# Designing a minibinder against a YCII-related domain-containing protein from Spirosoma

Target sequence: MQYIIHAYDHTDPDALDRRMAARPAHFTYVSQLKEKGQFLLGGALLDPAGKMIGSMLMLNMETEDQLNEYLKNDPYIVQGVWDTIDVKPFRQANV

Starting minibinder sequence: SGLSEEELTEKVAGRFLLYAEERDFEAFRRWLRELFGEEIGDEIAEKLRPIFEAAPEPIEEQLPELFEQAKEVLREFFASLR

Folding the sequences together gives this model.
Amino acid sequence: MQYIIHAYDHTDPDALDRRMAARPAHFTYVSQLKEKGQFLLGGALLDPAGKMIGSMLMLNMETEDQLNEYLKNDPYIVQGVWDTIDVKPFRQANV
Amino acid sequence: SGLSEEELTEKVAGRFLLYAEERDFEAFRRWLRELFGEEIGDEIAEKLRPIFEAAPEPIEEQLPELFEQAKEVLREFFASLR
Repeated sequence: MQYIIHAYDHTDPDALDRRMAARPAHFTYVSQLKEKGQFLLGGALLDPAGKMIGSMLMLNMETEDQLNEYLKNDPYIVQGVWDTIDVKPFRQANV
Repeated sequence: SGLSEEELTEKVAGRFLLYAEERDFEAFRRWLRELFGEEIGDEIAEKLRPIFEAAPEPIEEQLPELFEQAKEVLREFFASLR
């Protein structure tokens, strides 16, 4: 099952610094998921000025247990970068 | 700041990576000056300049390695102040 994640960072003055400090660990973790075929696409959500304010990810998980393991271990979750996390089952259009 | 030395190291190294991806060293220097003042900010900037200039493209594939390199330079710099 594919899942799409939209997550938004906190809005306090230190939020961007928390993201930047966690980001190398997040890239390492997501690269491991990519090697397993569990990460398809992702990137930073930007405001109109180009500031990072959140994330989008498209995941490919064979089980809900794999999705739940992701939600426990992503450095952006563990280190408190994301304030809100929206997860939806996703079906990519064939176009 | 109210941060531990390691927390400060991670904060600076994380921002270094952001400006390295944008290829904007002068923005990084300005940010350092706001945090540390002009003298110390410029010293940190000059210590990190070789890593910034030598960073291979695409930089995204090397963020974890560059982060550790920047942290080591910062740890040595902060130790020299004690």

All structures and outcomes were computed rather than measured, with each edit's effect inferred from how favorably the predicted interface was assessed.

## The binder's first and fourth helices

The first variant, Arg15Asp, had a strongly negative predicted effect relative to the starting design, which served as the initial reference. In the binder's first helix, Arg15 had packed against target Leu16 and formed a salt bridge with target Asp17. With aspartate there, no reliable binding pose emerged, probably because a short, acidic side chain now faced a like charge.

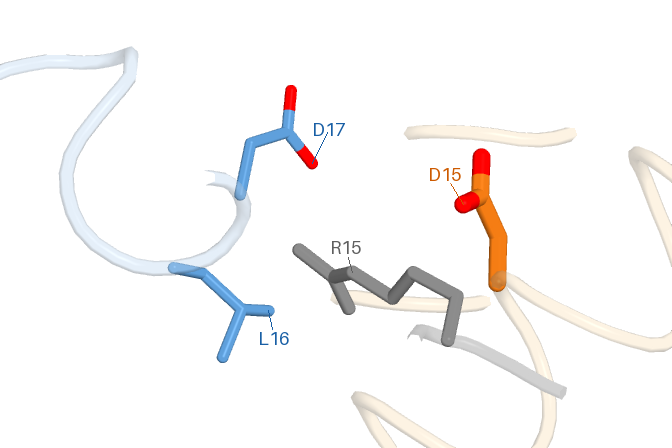
Arg15Asp beside target Leu16 and Asp17, with the old side chain in gray, the new one in orange and target residues in blue. In every panel, a dashed line is a polar contact in that particular model; some don't hold up in repeat predictions, and the text doesn't count them.

For Lys11Val + Gly14Lys + Leu63Gly, the predicted effect was strongly negative, and the binder could not be placed with confidence. Valine removed the salt bridge from Lys11 to target Asp17, lysine added bulk where Gly14 had grazed target Met20 and Ala21, and glycine removed the side chain resting on target Phe27. Any of these could have contributed.

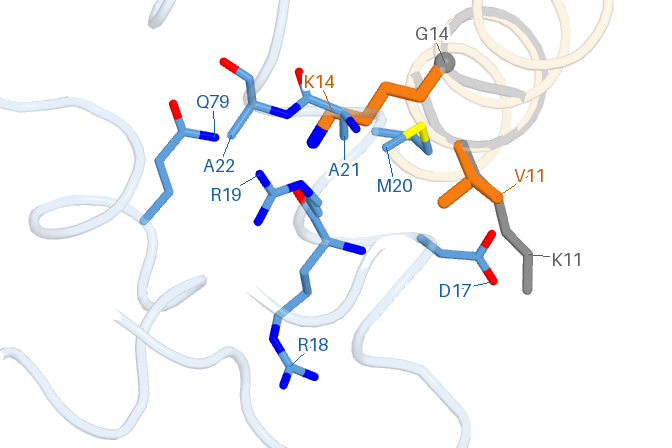
Lys11Val and Gly14Lys, laid onto the earlier design's pose, near target Asp17, Met20, Ala21 and neighboring residues.

Leu63Met had a positive predicted effect and became the reference. From the fourth helix, leucine had packed only against target Phe27, whereas methionine also reached target Arg23 and Pro24. Its longer, unbranched side chain probably adapted better to this patch while remaining nonpolar.

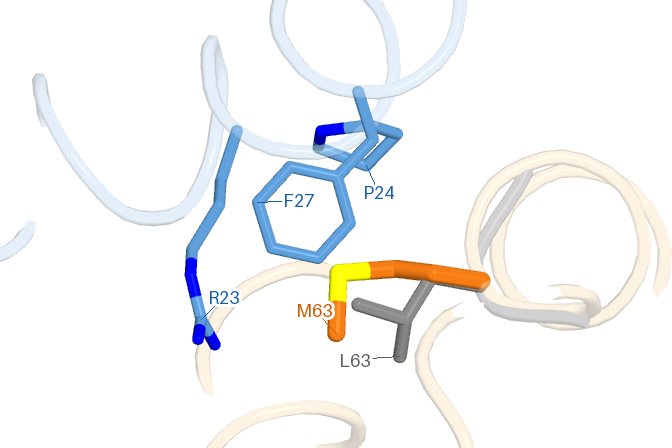
Leu63Met with target Arg23, Pro24 and Phe27.

## The interface margins and the surface around target Met20

Glu7Gln + Glu10Ala + Ile59Val was positive in its predicted effect, and all three edits were carried forward. Binder positions 7 and 59 made no persistent target contact, and position 10 only brushed target Ala21, both before and after. Removing two negative charges may have suited the approach to target Asp17, but the contacts did not explain the gain.

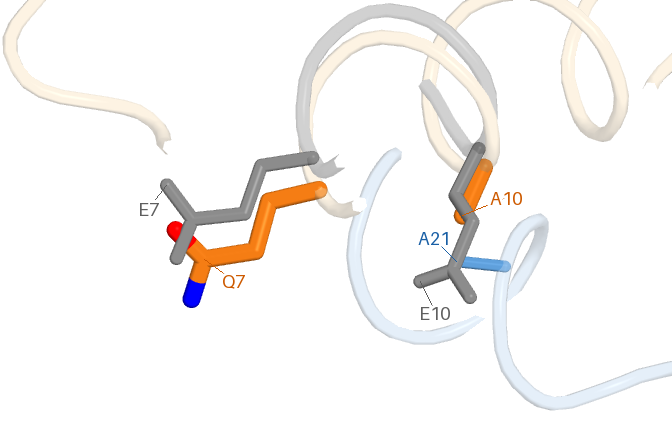
Glu10Ala and Glu7Gln, shown with target Ala21.

With Leu18Glu + Ala20Leu + Gln62Asn, the predicted effect was negative, and the reference was kept. Binder positions 20 and 62 had no lasting target contact in either form. Glu18 still lay against target Met20, as leucine had, and binder Arg15 gained packing there. A carboxylate is a poor partner for a nonpolar methionine, which may explain the decline, although this edit was not tested alone.

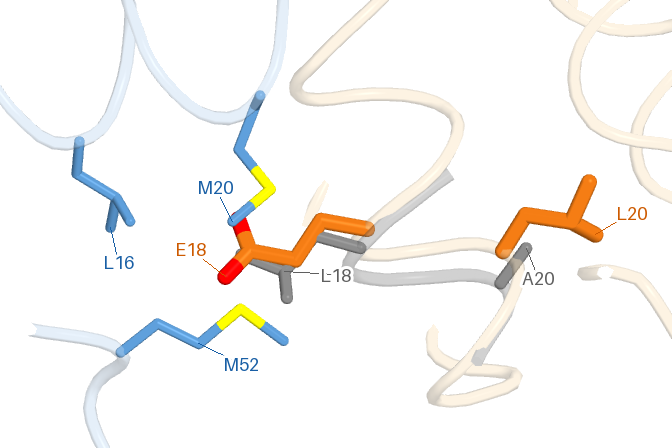
Leu18Glu and Ala20Leu with target Leu16, Met20 and Met52.

The combination Thr9Ile + Ile51Leu + Pro58Asn produced a positive predicted effect and became the new reference. The edits lay in the binder's first helix, third helix and a loop, respectively, and none made steady target contact before or after. Binder Phe67 even lost its packing against target Ala21. The benefit may have arisen within the binder's own fold, but it could not be traced to any one edit.

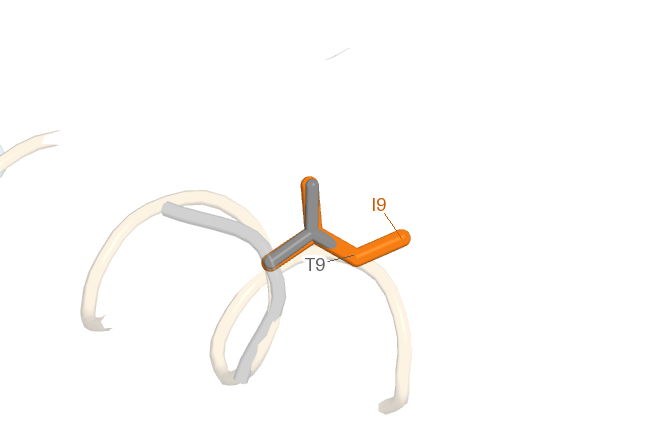
Thr9Ile, with no target residue close enough to be drawn.

## Side chains facing target Asp17 and Pro24

Ala10Lys + Trp31Arg + Phe67Tyr had a strongly negative predicted effect. Binder position 10 still skimmed target Ala21, while arginine in the second helix lost the faint contact that Trp31 had made with target Asp17. Tyr67 packed on target Pro24 as phenylalanine had, and binder Glu60 gained a salt bridge to target Arg23. These modest shifts did not account for so large a decline.

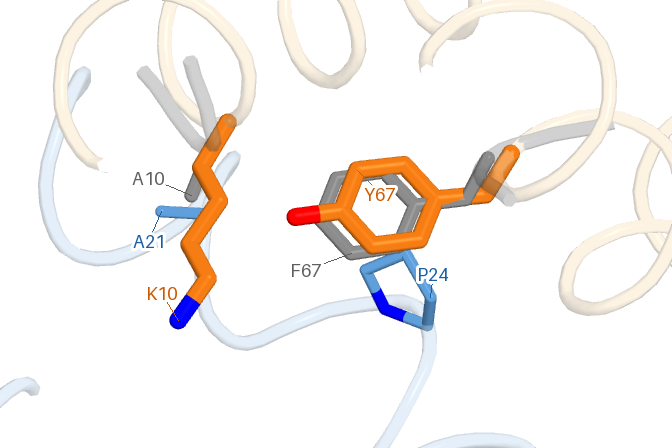
Phe67Tyr and Ala10Lys with target Ala21 and Pro24.

The predicted effect of Arg15Lys was negative. Lysine preserved the salt bridge to target Asp17, but packed against that residue and target Met20 instead of Leu16. Taken with the aspartate variant, this suggested that positive charge was only part of the requirement, and that arginine's reach and broad guanidinium group also mattered.

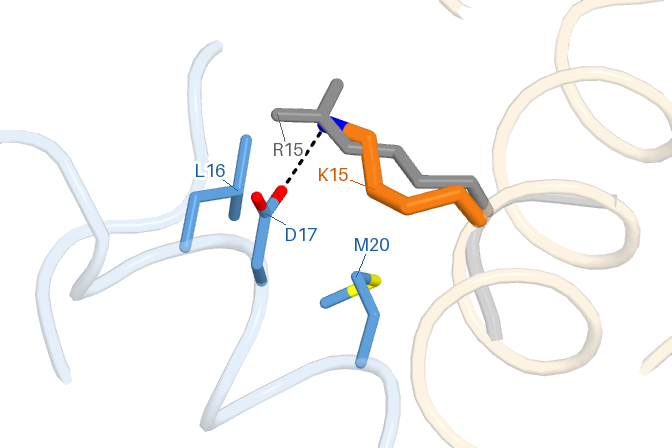
Arg15Lys with target Leu16, Asp17 and Met20.

Phe67Val on its own had a large negative predicted effect. Valine still touched target Pro24, and binder Glu60 again formed a salt bridge with target Arg23. Aromatic rings pack well against proline, and a small, branched side chain probably could not replace that broad surface.

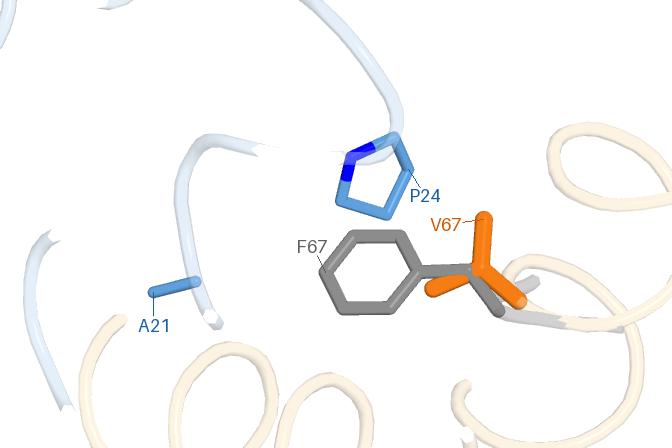
Phe67Val with target Ala21 and Pro24.

For Ala10Tyr + Lys11His + Phe67Trp, the prediction was strongly negative, with no dependable pose. Histidine, shorter and mostly uncharged, was unlikely to sustain the salt bridge from Lys11 to target Asp17. The other edits added bulk beside target Ala21 and Pro24, so crowding was also plausible.

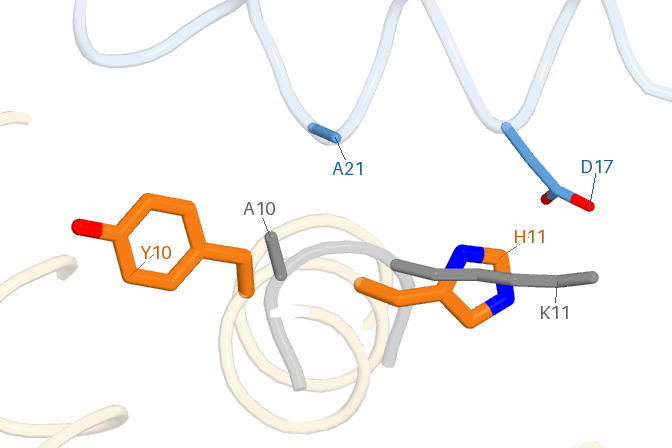
Lys11His and Ala10Tyr with target Asp17 and Ala21.

## The target helix from Met20 to Thr28

Gly14Ala + Met63Glu + Phe67Tyr gave a strongly negative predicted effect. Ala14 packed against target Met20, which glycine had only grazed, while binder Arg15 lost its hold on target Leu16. Glu63 kept methionine's three packing partners and added a salt bridge to target Arg23, and Tyr67 remained on target Pro24. Placing a charge against target Pro24 and Phe27 may have been costly, but the accompanying edits prevented a firm attribution.

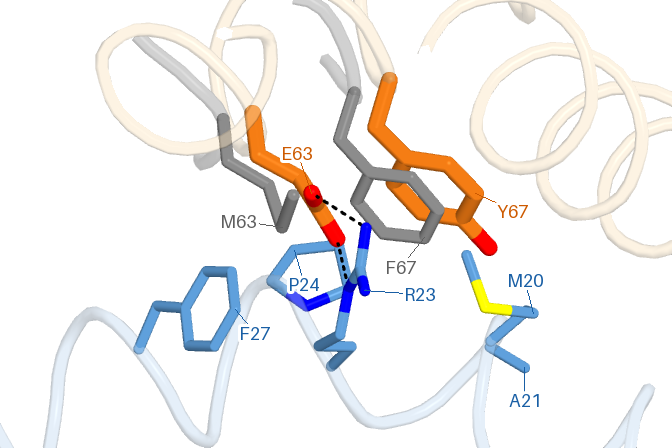
Met63Glu and Phe67Tyr with target Met20, Ala21, Arg23, Pro24 and Phe27.

Ala10Val + Leu17Tyr + Phe67Val was likewise strongly negative in predicted effect and left the pose unresolved. Larger side chains replaced binder Ala10, at the edge of target Ala21, and binder Leu17, which had lightly touched target Arg23 and Pro24. Because Phe67Val had been damaging alone, little could be concluded about its companions.

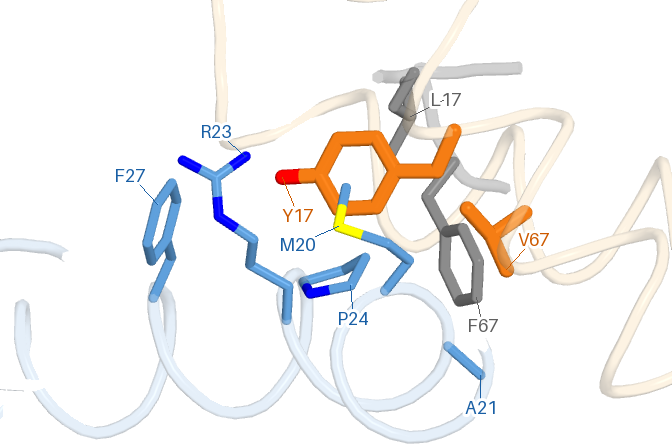
Leu17Tyr and Phe67Val with target Met20, Ala21, Arg23, Pro24 and Phe27.

A large negative predicted effect followed Leu18Met + Glu60Phe + Phe67Leu, for which no convincing complex was obtained. The original residues had packed against target Met20, Phe27 and Pro24, respectively. All three replacements were hydrophobic, suggesting that nonpolar character alone did not ensure a fit.

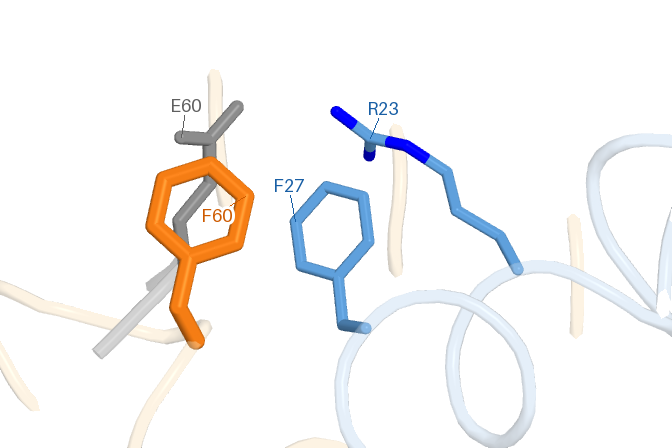
Glu60Phe with target Arg23 and Phe27.

Phe67Tyr alone had a strongly negative predicted effect. The ring still packed on target Pro24, and the added hydroxyl formed a hydrogen bond to the backbone of target Ala21. That bond may not have repaid the cost of removing the hydroxyl from water or adjusting the ring's position. This edit could also have explained much of the decline in the two earlier combinations containing it.

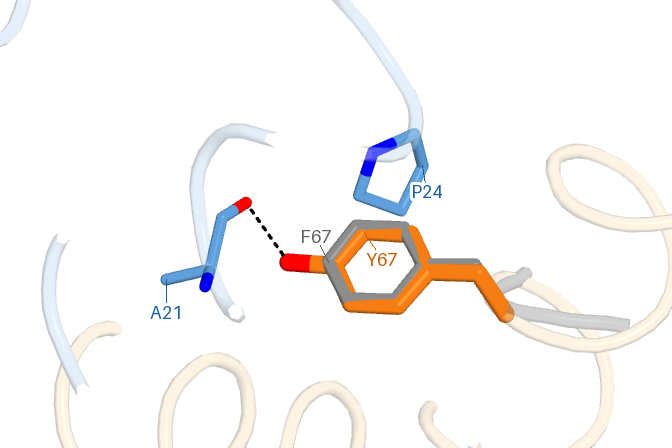
Phe67Tyr with target Ala21 and Pro24.

With Lys11Phe + Leu18Val + Glu60Asp, the predicted effect was strongly negative, and the binder adopted a different pose. Phe11 packed against target Gln79 in place of lysine's salt bridge to Asp17. Val18 touched target Ala21 as well as Met20, while the shorter Asp60 lost contact with target Phe27. Losing contacts on both binder helices may have let the binder shift.

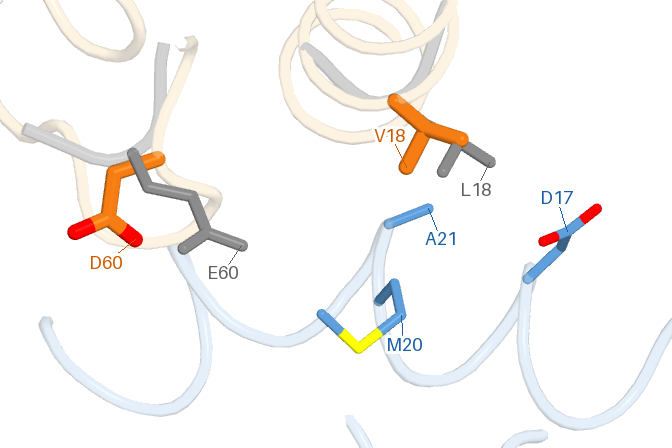
Leu18Val and Glu60Asp with target Asp17, Met20 and Ala21, the old binder laid onto the new pose.

Leu18Val + Pro64Phe + Phe67Leu had a strongly negative predicted effect and yielded no trustworthy pose. It shortened the side chain facing target Met20, added a bulky ring where proline had skimmed target Pro24 and Thr28, and removed the aromatic partner of target Pro24. Their separate contributions remained unknown.

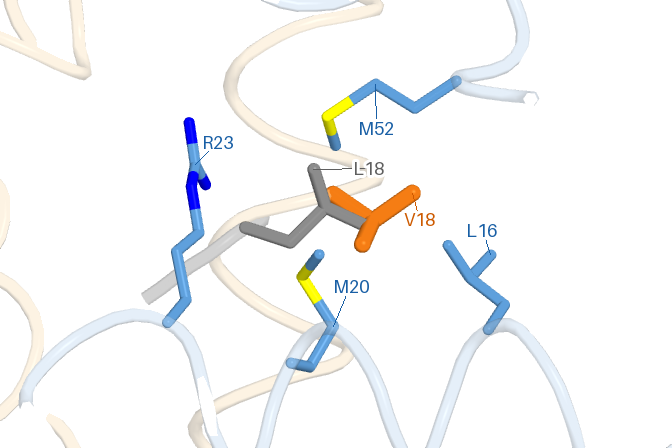
Leu18Val with target Leu16, Met20, Arg23 and Met52.

## What the target wants from a binder

The best design carried Glu7Gln + Thr9Ile + Glu10Ala + Ile51Leu + Pro58Asn + Ile59Val + Leu63Met. Its predicted advantage over the start was large, and its interface was modelled with confidence.

Final sequence: SGLSEEQLIAKVAGRFLLYAEERDFEAFRRWLRELFGEEIGDEIAEKLRPLFEAAPENVEEQMPELFEQAKEVLREFFASLR

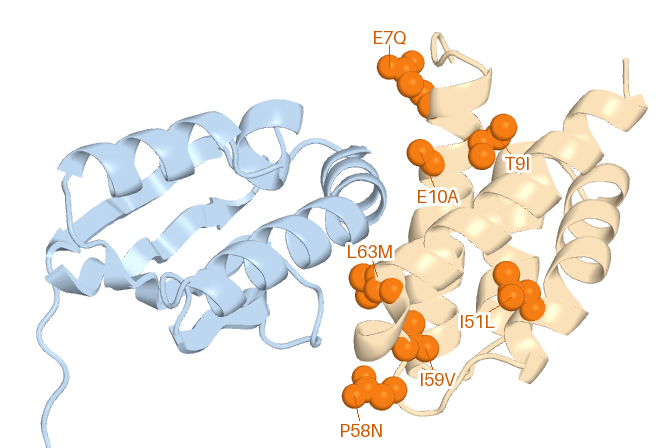
The final complex, with the target in pale blue, the binder in pale orange and side chains that differ from the start as orange spheres.

On the binder's first helix, the predictions favored long, basic side chains facing target Asp17: Lys11, and Arg15, which also packed on target Leu16 and outperformed lysine. Nonpolar Leu18 covered target Met20, although replacements at 11 and 18 were tested only in combinations. Binder Glu21, never varied, paired with target Arg23.

On the fourth helix, the predictions favored flexible, nonpolar Met63 across target Arg23, Pro24 and Phe27, and the unsubstituted ring of Phe67 on target Pro24. Glu60 added packing on target Phe27. The clearest changes to avoid were an acid at binder position 15 and either valine or tyrosine at 67. Variants that removed the charge at 11 also fared poorly, and an added salt bridge or hydrogen bond was no assurance of stronger predicted binding.